# A minibinder against an actinomycete polyketide cyclase/dehydrase/lipid transport protein

Target sequence: MSGAQHTLVGQLPVALPPDETFGLFTPRGEERWVAGWRPRFPVGTGDDSAPGTAFETDSHGERTIWVVVGREPGRRVSYARVTPGSRAGIVTVEVSGDGQGGSTVRVTYELTALTPEGEGPLREFAVGYPDFLRSWEAEISRHLGSRPPNAAAR

Starting binder sequence: SDEEKEEILYLTIEDLRNILDYFIENYKLTKKTEKIIKKKVKKLIKEAKKVFKEAIENGLSEDELRKKFVKIFSKLKDFLKKILGNVPIFFH

Co-folded model of the target and the binder:
Amino acid sequence: MSGAQHTLVGQLPVALPPDETFGLFTPRGEERWVAGWRPRFPVGTGDDSAPGTAFETDSHGERTIWVVVGREPGRRVSYARVTPGSRAGIVTVEVSGDGQGGSTVRVTYELTALTPEGEGPLREFAVGYPDFLRSWEAEISRHLGSRPPNAAAR
Amino acid sequence: SDEEKEEILYLTIEDLRNILDYFIENYKLTKKTEKIIKKKVKKLIKEAKKVFKEAIENGLSEDELRKKFVKIFSKLKDFLKKILGNVPIFFH
């Protein structure tokens, strides 16, 4: 029985106000900057991050089941996630202002390996977690630099 | 079931294509680099189809098929790291 457990905490800057930054971390918001991320909602919803919302991803050969377990709009969203035969846990994204018009985003992964086969991928994820968050920062920055300006705001 | 395995293959091919499209759209790739990546993705799609056929013939479970597809994405990740540097094929 595998039980290897990791709590991984880090943060990244985002050059947007907190409310706009929060929108990048909802299930549909991540489609804009996460390669291969395609959430599928078995029940259609107008609010993809309402607590209780369930969706699935099929990424990199892995099927993952997600449930939104908490939300403080503009500030915090938490997901339970299960990748059967591999790992499960909680992902929490917290957004705060940085005092200069941008945001600091804290990302916490609390994951447990469910099987011996899940231990390797989880260990690799844990070792690479700082690089993983640097990749989020880079991809979000690339997305923001490529999006058309808001005509009313610009 | 074989139907479920077909769905897994379909999603794997779509994921490979979506990853390709992401890098074409979001990176400033030379035409040479774009062609090299397109060629690799086409090769991996062919490999995924071959892996699927072998899985059906040998009676592999859906989990066993998924593990083989994970290896295909590991190949893509390693390939993209060599060409583009530290690329985020996200472990999400």
């Amino acid at each position: 029985m595998s039980g290897a457990q990791h709590t991984l905490v880090g943060q990244l800057p985002v050059a947007l106000p907190p409310d706009e930054t929060f929108g990048l971390f909802t299930p549909r918001g991540e489609e804009r900057w996460v390669a291969g991320w395609r959430p599928r909602f078995p029940v259609g919803t107008g609010d993809d991050s309402a607590p209780g919302t369930a969706f699935e991803t099929d990424s990199h050969g892995e099927r993952t089941i997600w449930v939104v377990v908490g939300r403080e709009p503009g500030r915090r969203v938490s997901y339970a996630r299960v990748t059967p035969g591999s790992r499960a846990g909680i992902v929490t994204v917290e957004v705060s202002g940085d005092g200069q018009g941008g945001s600091t985003v804290r990302v916490t992964y609390e994951l447990t390996a469910l099987t011996p086969e899940g231990e390797g991928p989880l260990r690799e994820f844990a070792v690479g977690y700082p690089d993983f968050l640097r990749s989020w920062e880079a991809e979000i920055s690339r997305h923001l630099g490529s999006r058309p300006p808001n005509a009313a705001a610009r | 079931s074989d139907e479920e395995k077909e769905e897994i293959l379909y999603l794997t091919i779509e994921d490979l294509r979506n990853i390709l499209d992401y890098f074409i759209e979001n990176y400033k790739l030379t035409k040479k680099t774009e062609k090299i990546i397109k060629k690799k993705v086409k090769k991996l799609i062919k490999e995924a189809k071959k892996v699927f056929k072998e899985a059906i013939e040998n009676g592999l479970s859906e989990d066993e098929l998924r593990k083989k597809f994970v290896k295909i994405f590991s190949k893509l990740k390693d390939f993209l790291k060599k060409i583009l540097g530290n690329v985020p094929i996200f472990f999400h």

The site combines charged target residues (Arg38, Asp58, Glu139, Arg142), a loop bearing His60 and Gly61, and aromatic residues including Trp37, Phe125 and Trp136. The 92-residue binder meets it with helix 1, helix 3 and a C-terminal tail.

All structures and binding outcomes here are computed, and none is measured. Each variant is made from the parent, the best design so far, which is initially the starting binder.

## Y22I and V70Y

Tyr22, in helix 1, hydrogen-bonds to target Glu139 and the Trp33 backbone, and packs against Trp33 and Ala35. Val70, in helix 3, touches target Gly61. For binding, the pair is predicted to be very harmful.

The binder shifts. Tyr70 gains a hydrogen bond to target Asp58, but Ile22 retains only Ala35. Losing the tyrosine's reach and hydroxyl may contribute.

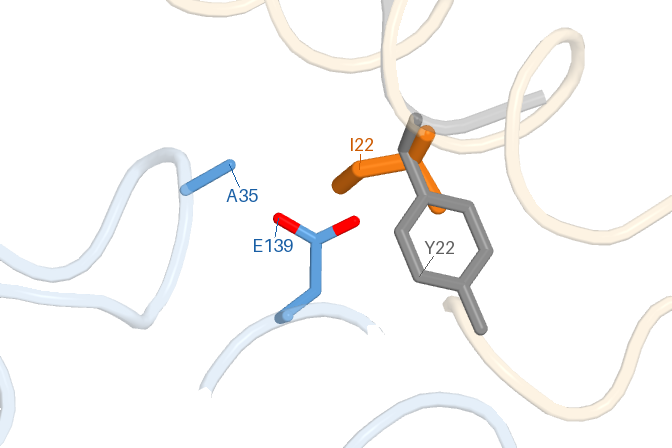
Y22I near target Ala35 and Glu139, with the old side chain gray, the new one orange and target residues blue. Only one of the repeated predictions is pictured each time, with dashes for its possible hydrogen bonds; the discussion ignores those that don't recur across predictions.

## R66K and F91Y

Arg66, in helix 3, forms a salt bridge with target Asp58 and a hydrogen bond to the Gly61 backbone. Phe91, in the tail, packs against target Phe125. Against the parent, the variant ranks about equally in predicted binding and is not kept.

Lys66 has no steady contact, and Tyr91 only grazes target His60. Retaining the positive charge may suffice at 66, or the mutations may offset each other.

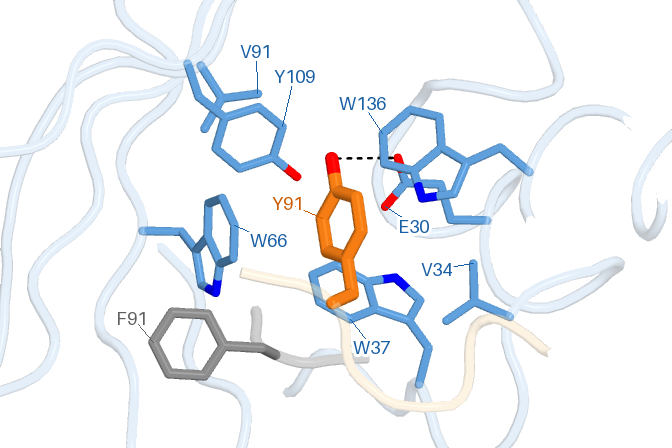
F91Y with target residues including Val34, Trp37, Trp66 and Trp136.

## R66F and I89R

Arg66 bridges to target Asp58, while the tail's Ile89 scarcely reaches target His60. With both mutations, predicted affinity falls sharply.

No reliable binding mode emerges. Phenylalanine cannot complement a carboxylate, although Arg89 may share the blame.

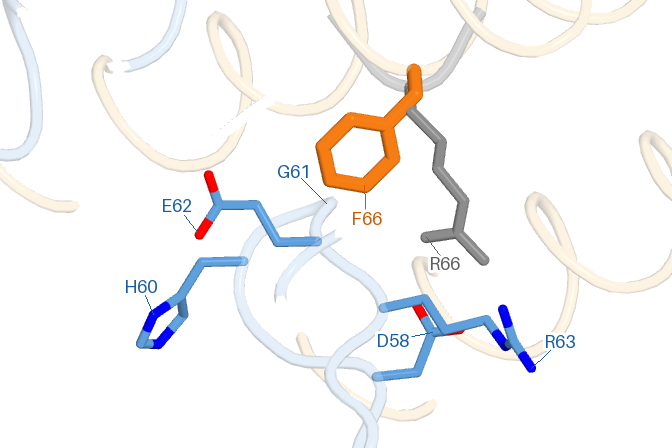
R66F near target Asp58, Gly61 and Arg63.

## F69S and F90Q

Phe69, in helix 3, brushes target Gly61, and the tail's Phe90 brushes target Val34, Ala35 and His60. The pair is predicted to harm binding.

The binder docks differently, with Ser69 hydrogen-bonded to target Arg38 and Gln90 against target Phe132. The phenylalanines may have supported the binder's own shape.

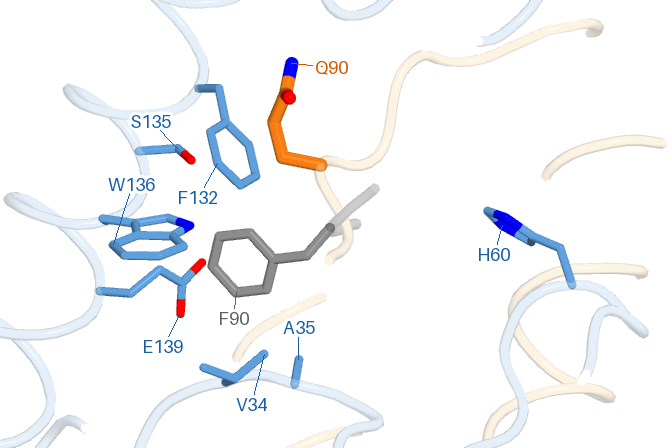
F90Q with target residues including Val34, His60 and Phe132.

## E25R and F91V

Glu25, in helix 1, has no steady partner, and Phe91 rests on target Phe125. The variant ranks far above the parent in predicted binding and becomes the new parent.

Arg25 forms a salt bridge with target Glu139 and packs against Arg142 despite their like charges. Val91 lightly touches target His60 and Phe132. The binder shifts, pairing Glu14 with target Arg38 while Tyr22 leaves target Trp33 and Ala35. The charge reversal plausibly helps, but its effect is not isolated.

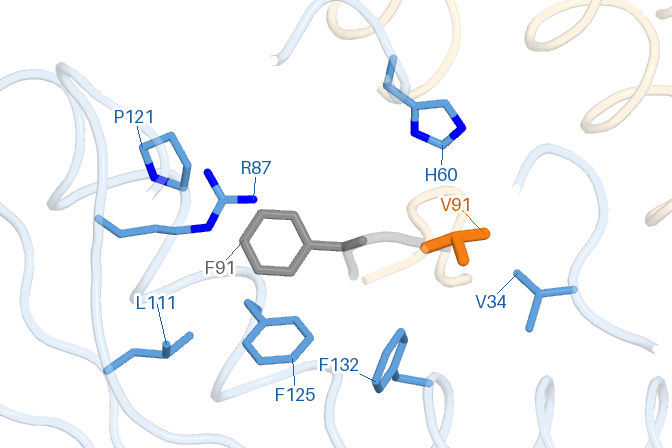
F91V with target residues including His60, Phe125 and Phe132.

## R25E and R66Y

Arg25 and Arg66 pair with target Glu139 and Asp58, respectively. When both are replaced, modelled affinity drops steeply.

The complex has no dependable arrangement, probably because neither replacement complements an acidic partner.

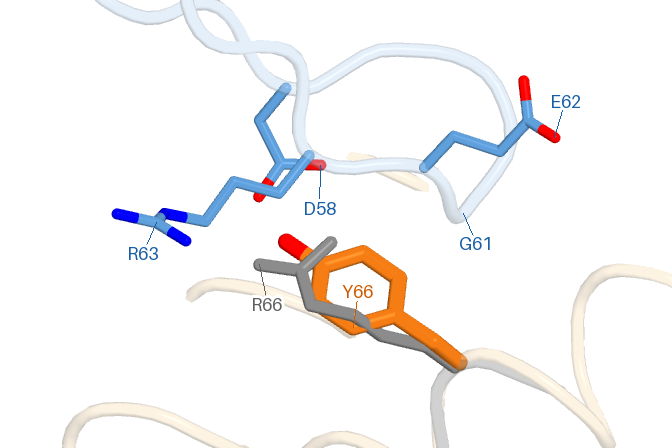
R66Y near target Asp58, Gly61 and Arg63.

## D15E and K81Y

Asp15, in helix 1, bridges to target Arg38, packs against His60 and hydrogen-bonds to its backbone. Lys81, in helix 3, has no steady contact. The mutations are predicted to damage binding severely.

Glu15 still engages target His60 but loses Arg38, and the binder shifts. Tyr81 finds no partner. One extra methylene at 15 may misplace the carboxylate.

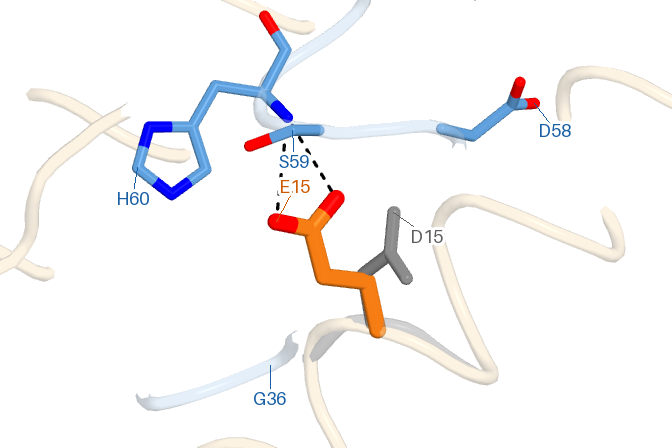
D15E near target Ser59 and His60.

## R25N and K77R

Arg25 bridges to target Glu139, and Lys77, in helix 3, to target Glu124. The variant ranks far below the parent in computed binding.

Neither replacement holds a contact in the shifted complex. Asparagine lacks arginine's length and charge, and Arg77 loses its bridge despite remaining positive.

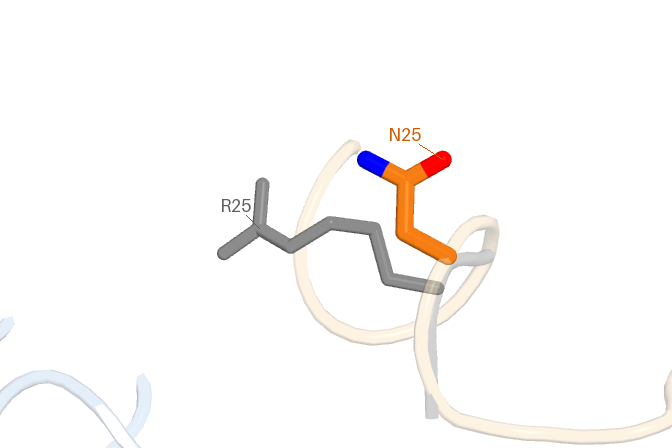
R25N, with no target residue near enough to be drawn.

## F73L and F90Y

Phe73, in helix 3, and Phe90 both pack against target His60. With these mutations, predicted affinity falls markedly.

Leu73 keeps that contact, Tyr90 moves to target Val34 and Ser135, and Lys77 loses its salt bridge. The histidine may prefer two aromatic neighbors.

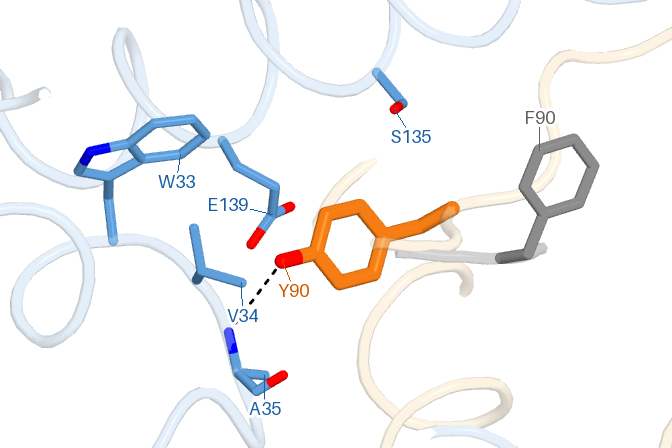
F90Y with target residues including Val34 and Ser135.

## L11Y and I89D

Leu11, in helix 1, packs against target Arg38 and Asp58, while Ile89 has no steady contact. The pair is predicted to benefit binding, and this variant becomes the parent.

Tyr11 preserves the packing and adds a hydrogen bond to target Arg40, as suits a ring with a polar tip. Asp89 touches target Phe125, and the binder's His92 gains contact with target Trp33 and a hydrogen bond to Trp136. Either mutation could be responsible.

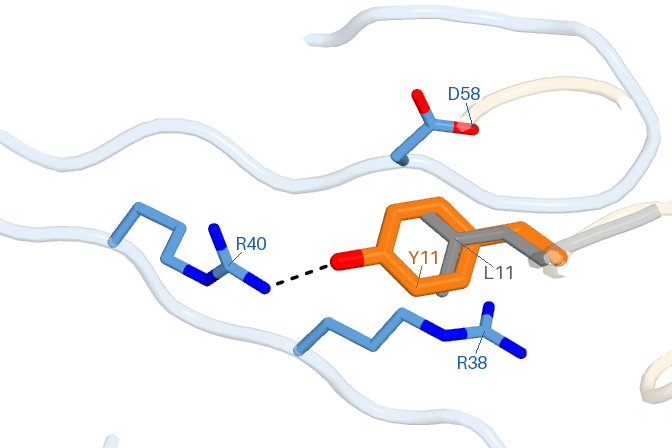
L11Y near target Arg38, Arg40 and Asp58.

## R66N and D89T

Arg66 engages target Asp58, Gly61 and Arg63, and Asp89 touches target Phe125. Compared with the parent, the variant ranks much lower in predicted binding.

Thr89 keeps its contact, but Asn66 retains only target Gly61, and Glu14 loses target Arg38. The missing positive charge at 66 is a likely contributor.

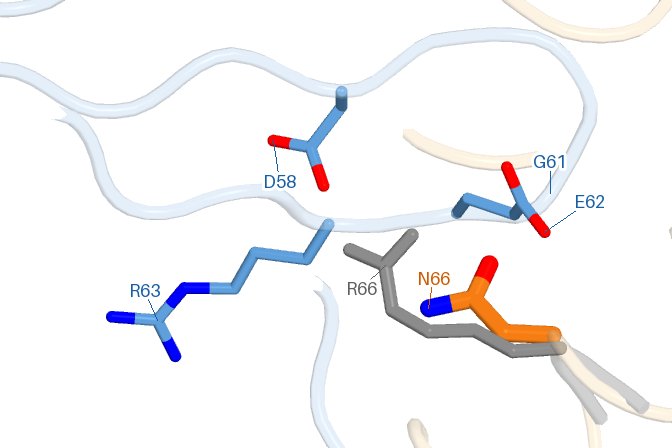
R66N near target Asp58, Gly61 and Arg63.

## Y11L and R25E

Tyr11 contacts target Arg38, Arg40 and Asp58, and Arg25 pairs with target Glu139. On restoring both starting residues, expected affinity falls a long way.

Leu11 keeps only target Asp58, Glu25 pairs with target Arg142 instead, and His92 loses its hydrogen bond to target Glu30. The substitute salt bridge apparently cannot cover these losses.

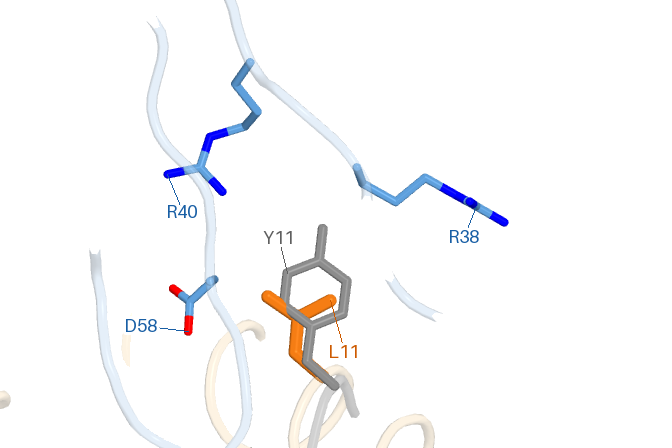
Y11L near target Arg38, Arg40 and Asp58.

## R66V and F90K

Arg66 bridges to target Asp58, and Phe90 packs against target His60. For modelled binding, the mutations are highly detrimental.

The binder adopts another orientation, with Val66 against target Pro42 and Lys90 unpartnered. Removing two supports around one target loop may release it.

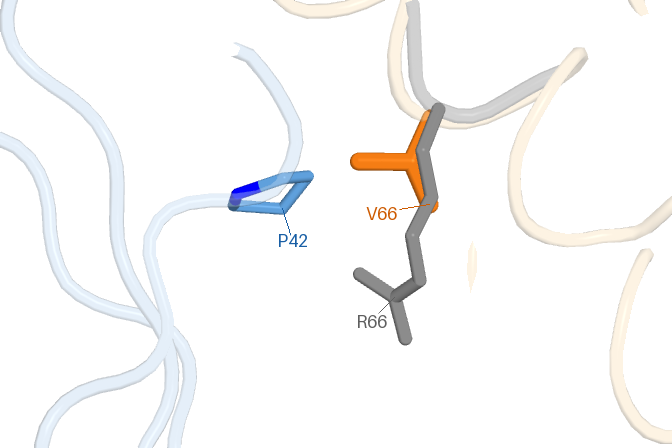
R66V near target Pro42.

## P88Y and V91S

In the tail, Pro88 packs against target Asp131 and Ser135, and Val91 against target His60. The variant ranks far beneath the parent in predicted binding.

No convincing complex forms. Proline's rigidity and valine's nonpolar surface may help position the tail.

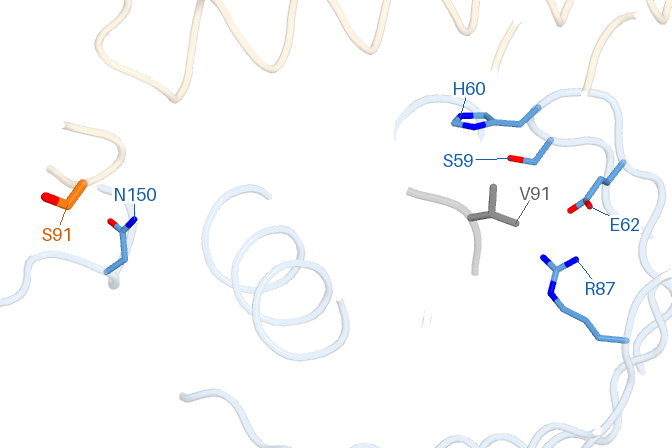
V91S with target residues including Ser59, His60 and Arg87.

## R25V and K81R

Arg25 contacts target Glu139 and Arg142, while Lys81 grazes target Glu124. With the two mutations, computed affinity declines steeply.

Val25 only skims target Ser146, Arg81 has no steady contact, and Asp15 loses target Arg38 as the binder shifts. This again suggests that position 25 needs a long cation.

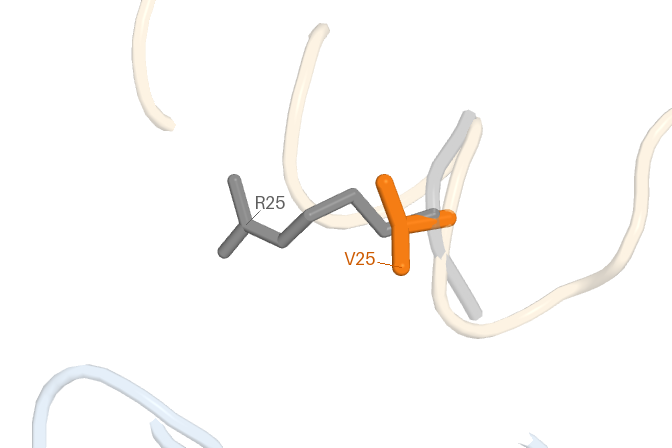
R25V, with no target residue close enough to be shown.

## D15S and K28R

Asp15 engages target Arg38 and His60, while Lys28, in the loop after helix 1, has no steady contact. The predicted harm to binding is large.

The binder shifts, Ser15 hydrogen-bonds to the target's Gly61 backbone, and Arg28 remains unpartnered. Together with D15E, this suggests that both charge and length matter at 15.

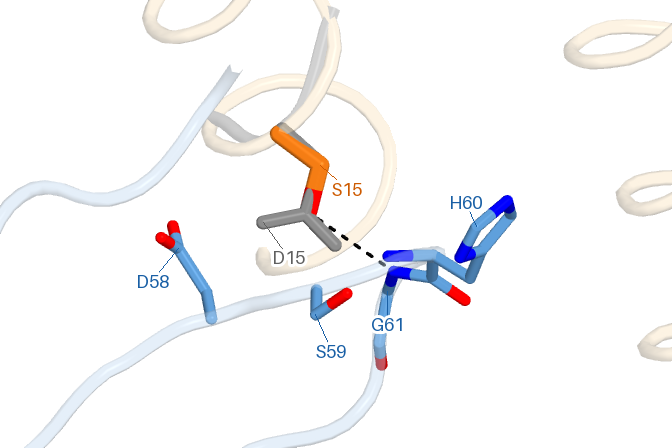
D15S near target His60 and Gly61.

## K28W and H92Y

Lys28 has no steady partner. The terminal His92 hydrogen-bonds to target Glu30 and Trp136, and through its backbone to Arg81 and Tyr109, while packing among Trp33, Val34, Trp37, Trp66, Phe132 and Trp136. The variant ranks far lower than the parent in predicted binding.

Trp28 finds no contact. In the shifted complex, Tyr92 lies among target Arg87, Leu111, Leu122, Phe125 and Phe132. Tyrosine probably cannot reproduce the smaller imidazole's fit and hydrogen bonds.

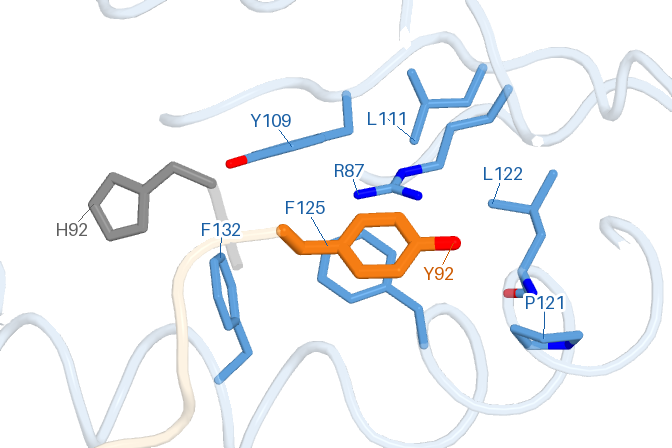
H92Y with target residues including Arg87, Leu122, Phe125 and Phe132.

## What the target wants from a binder

The best design carries L11Y, E25R, I89D and F91V. It has a confidently modelled interface and far better predicted binding than the starting binder.

Final binder sequence: SDEEKEEILYYTIEDLRNILDYFIRNYKLTKKTEKIIKKKVKKLIKEAKKVFKEAIENGLSEDELRKKFVKIFSKLKDFLKKILGNVPDFVH

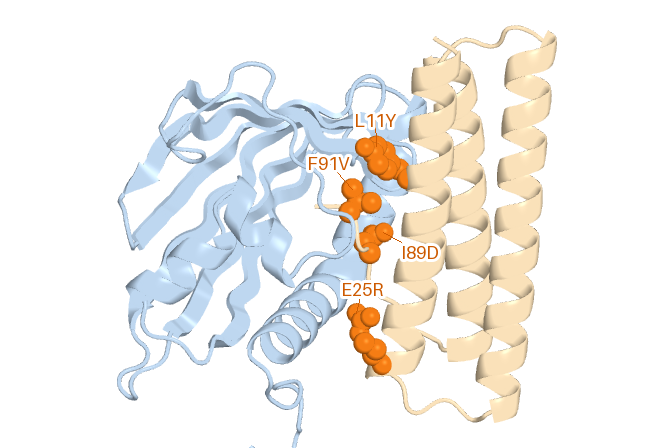
The final complex, with the target pale blue, the binder pale orange and side chains that differ from the start as orange spheres.

Because mutations come in pairs, individual preferences remain inferences. Along helix 1, the predictions favor tyrosine at 11 beside target Arg38 and Arg40, aspartate at 15 for target Arg38 and His60, and tyrosine at 22 and arginine at 25 for target Glu139. In helix 3, they favor a positive residue at 66 near target Asp58, and lysine at 77 opposite target Glu124.

Around target His60, they favor nonpolar packing from the binder's Phe73, Phe90 and Val91. The tail does best with Pro88, Asp89 and a terminal histidine that combines hydrogen bonding with packing among the target's tryptophans.

The predictions argue against neutral residues at 66, neutral or acidic ones at 25, lengthening or neutralizing Asp15, making position 90 more polar, and replacing His92 with tyrosine.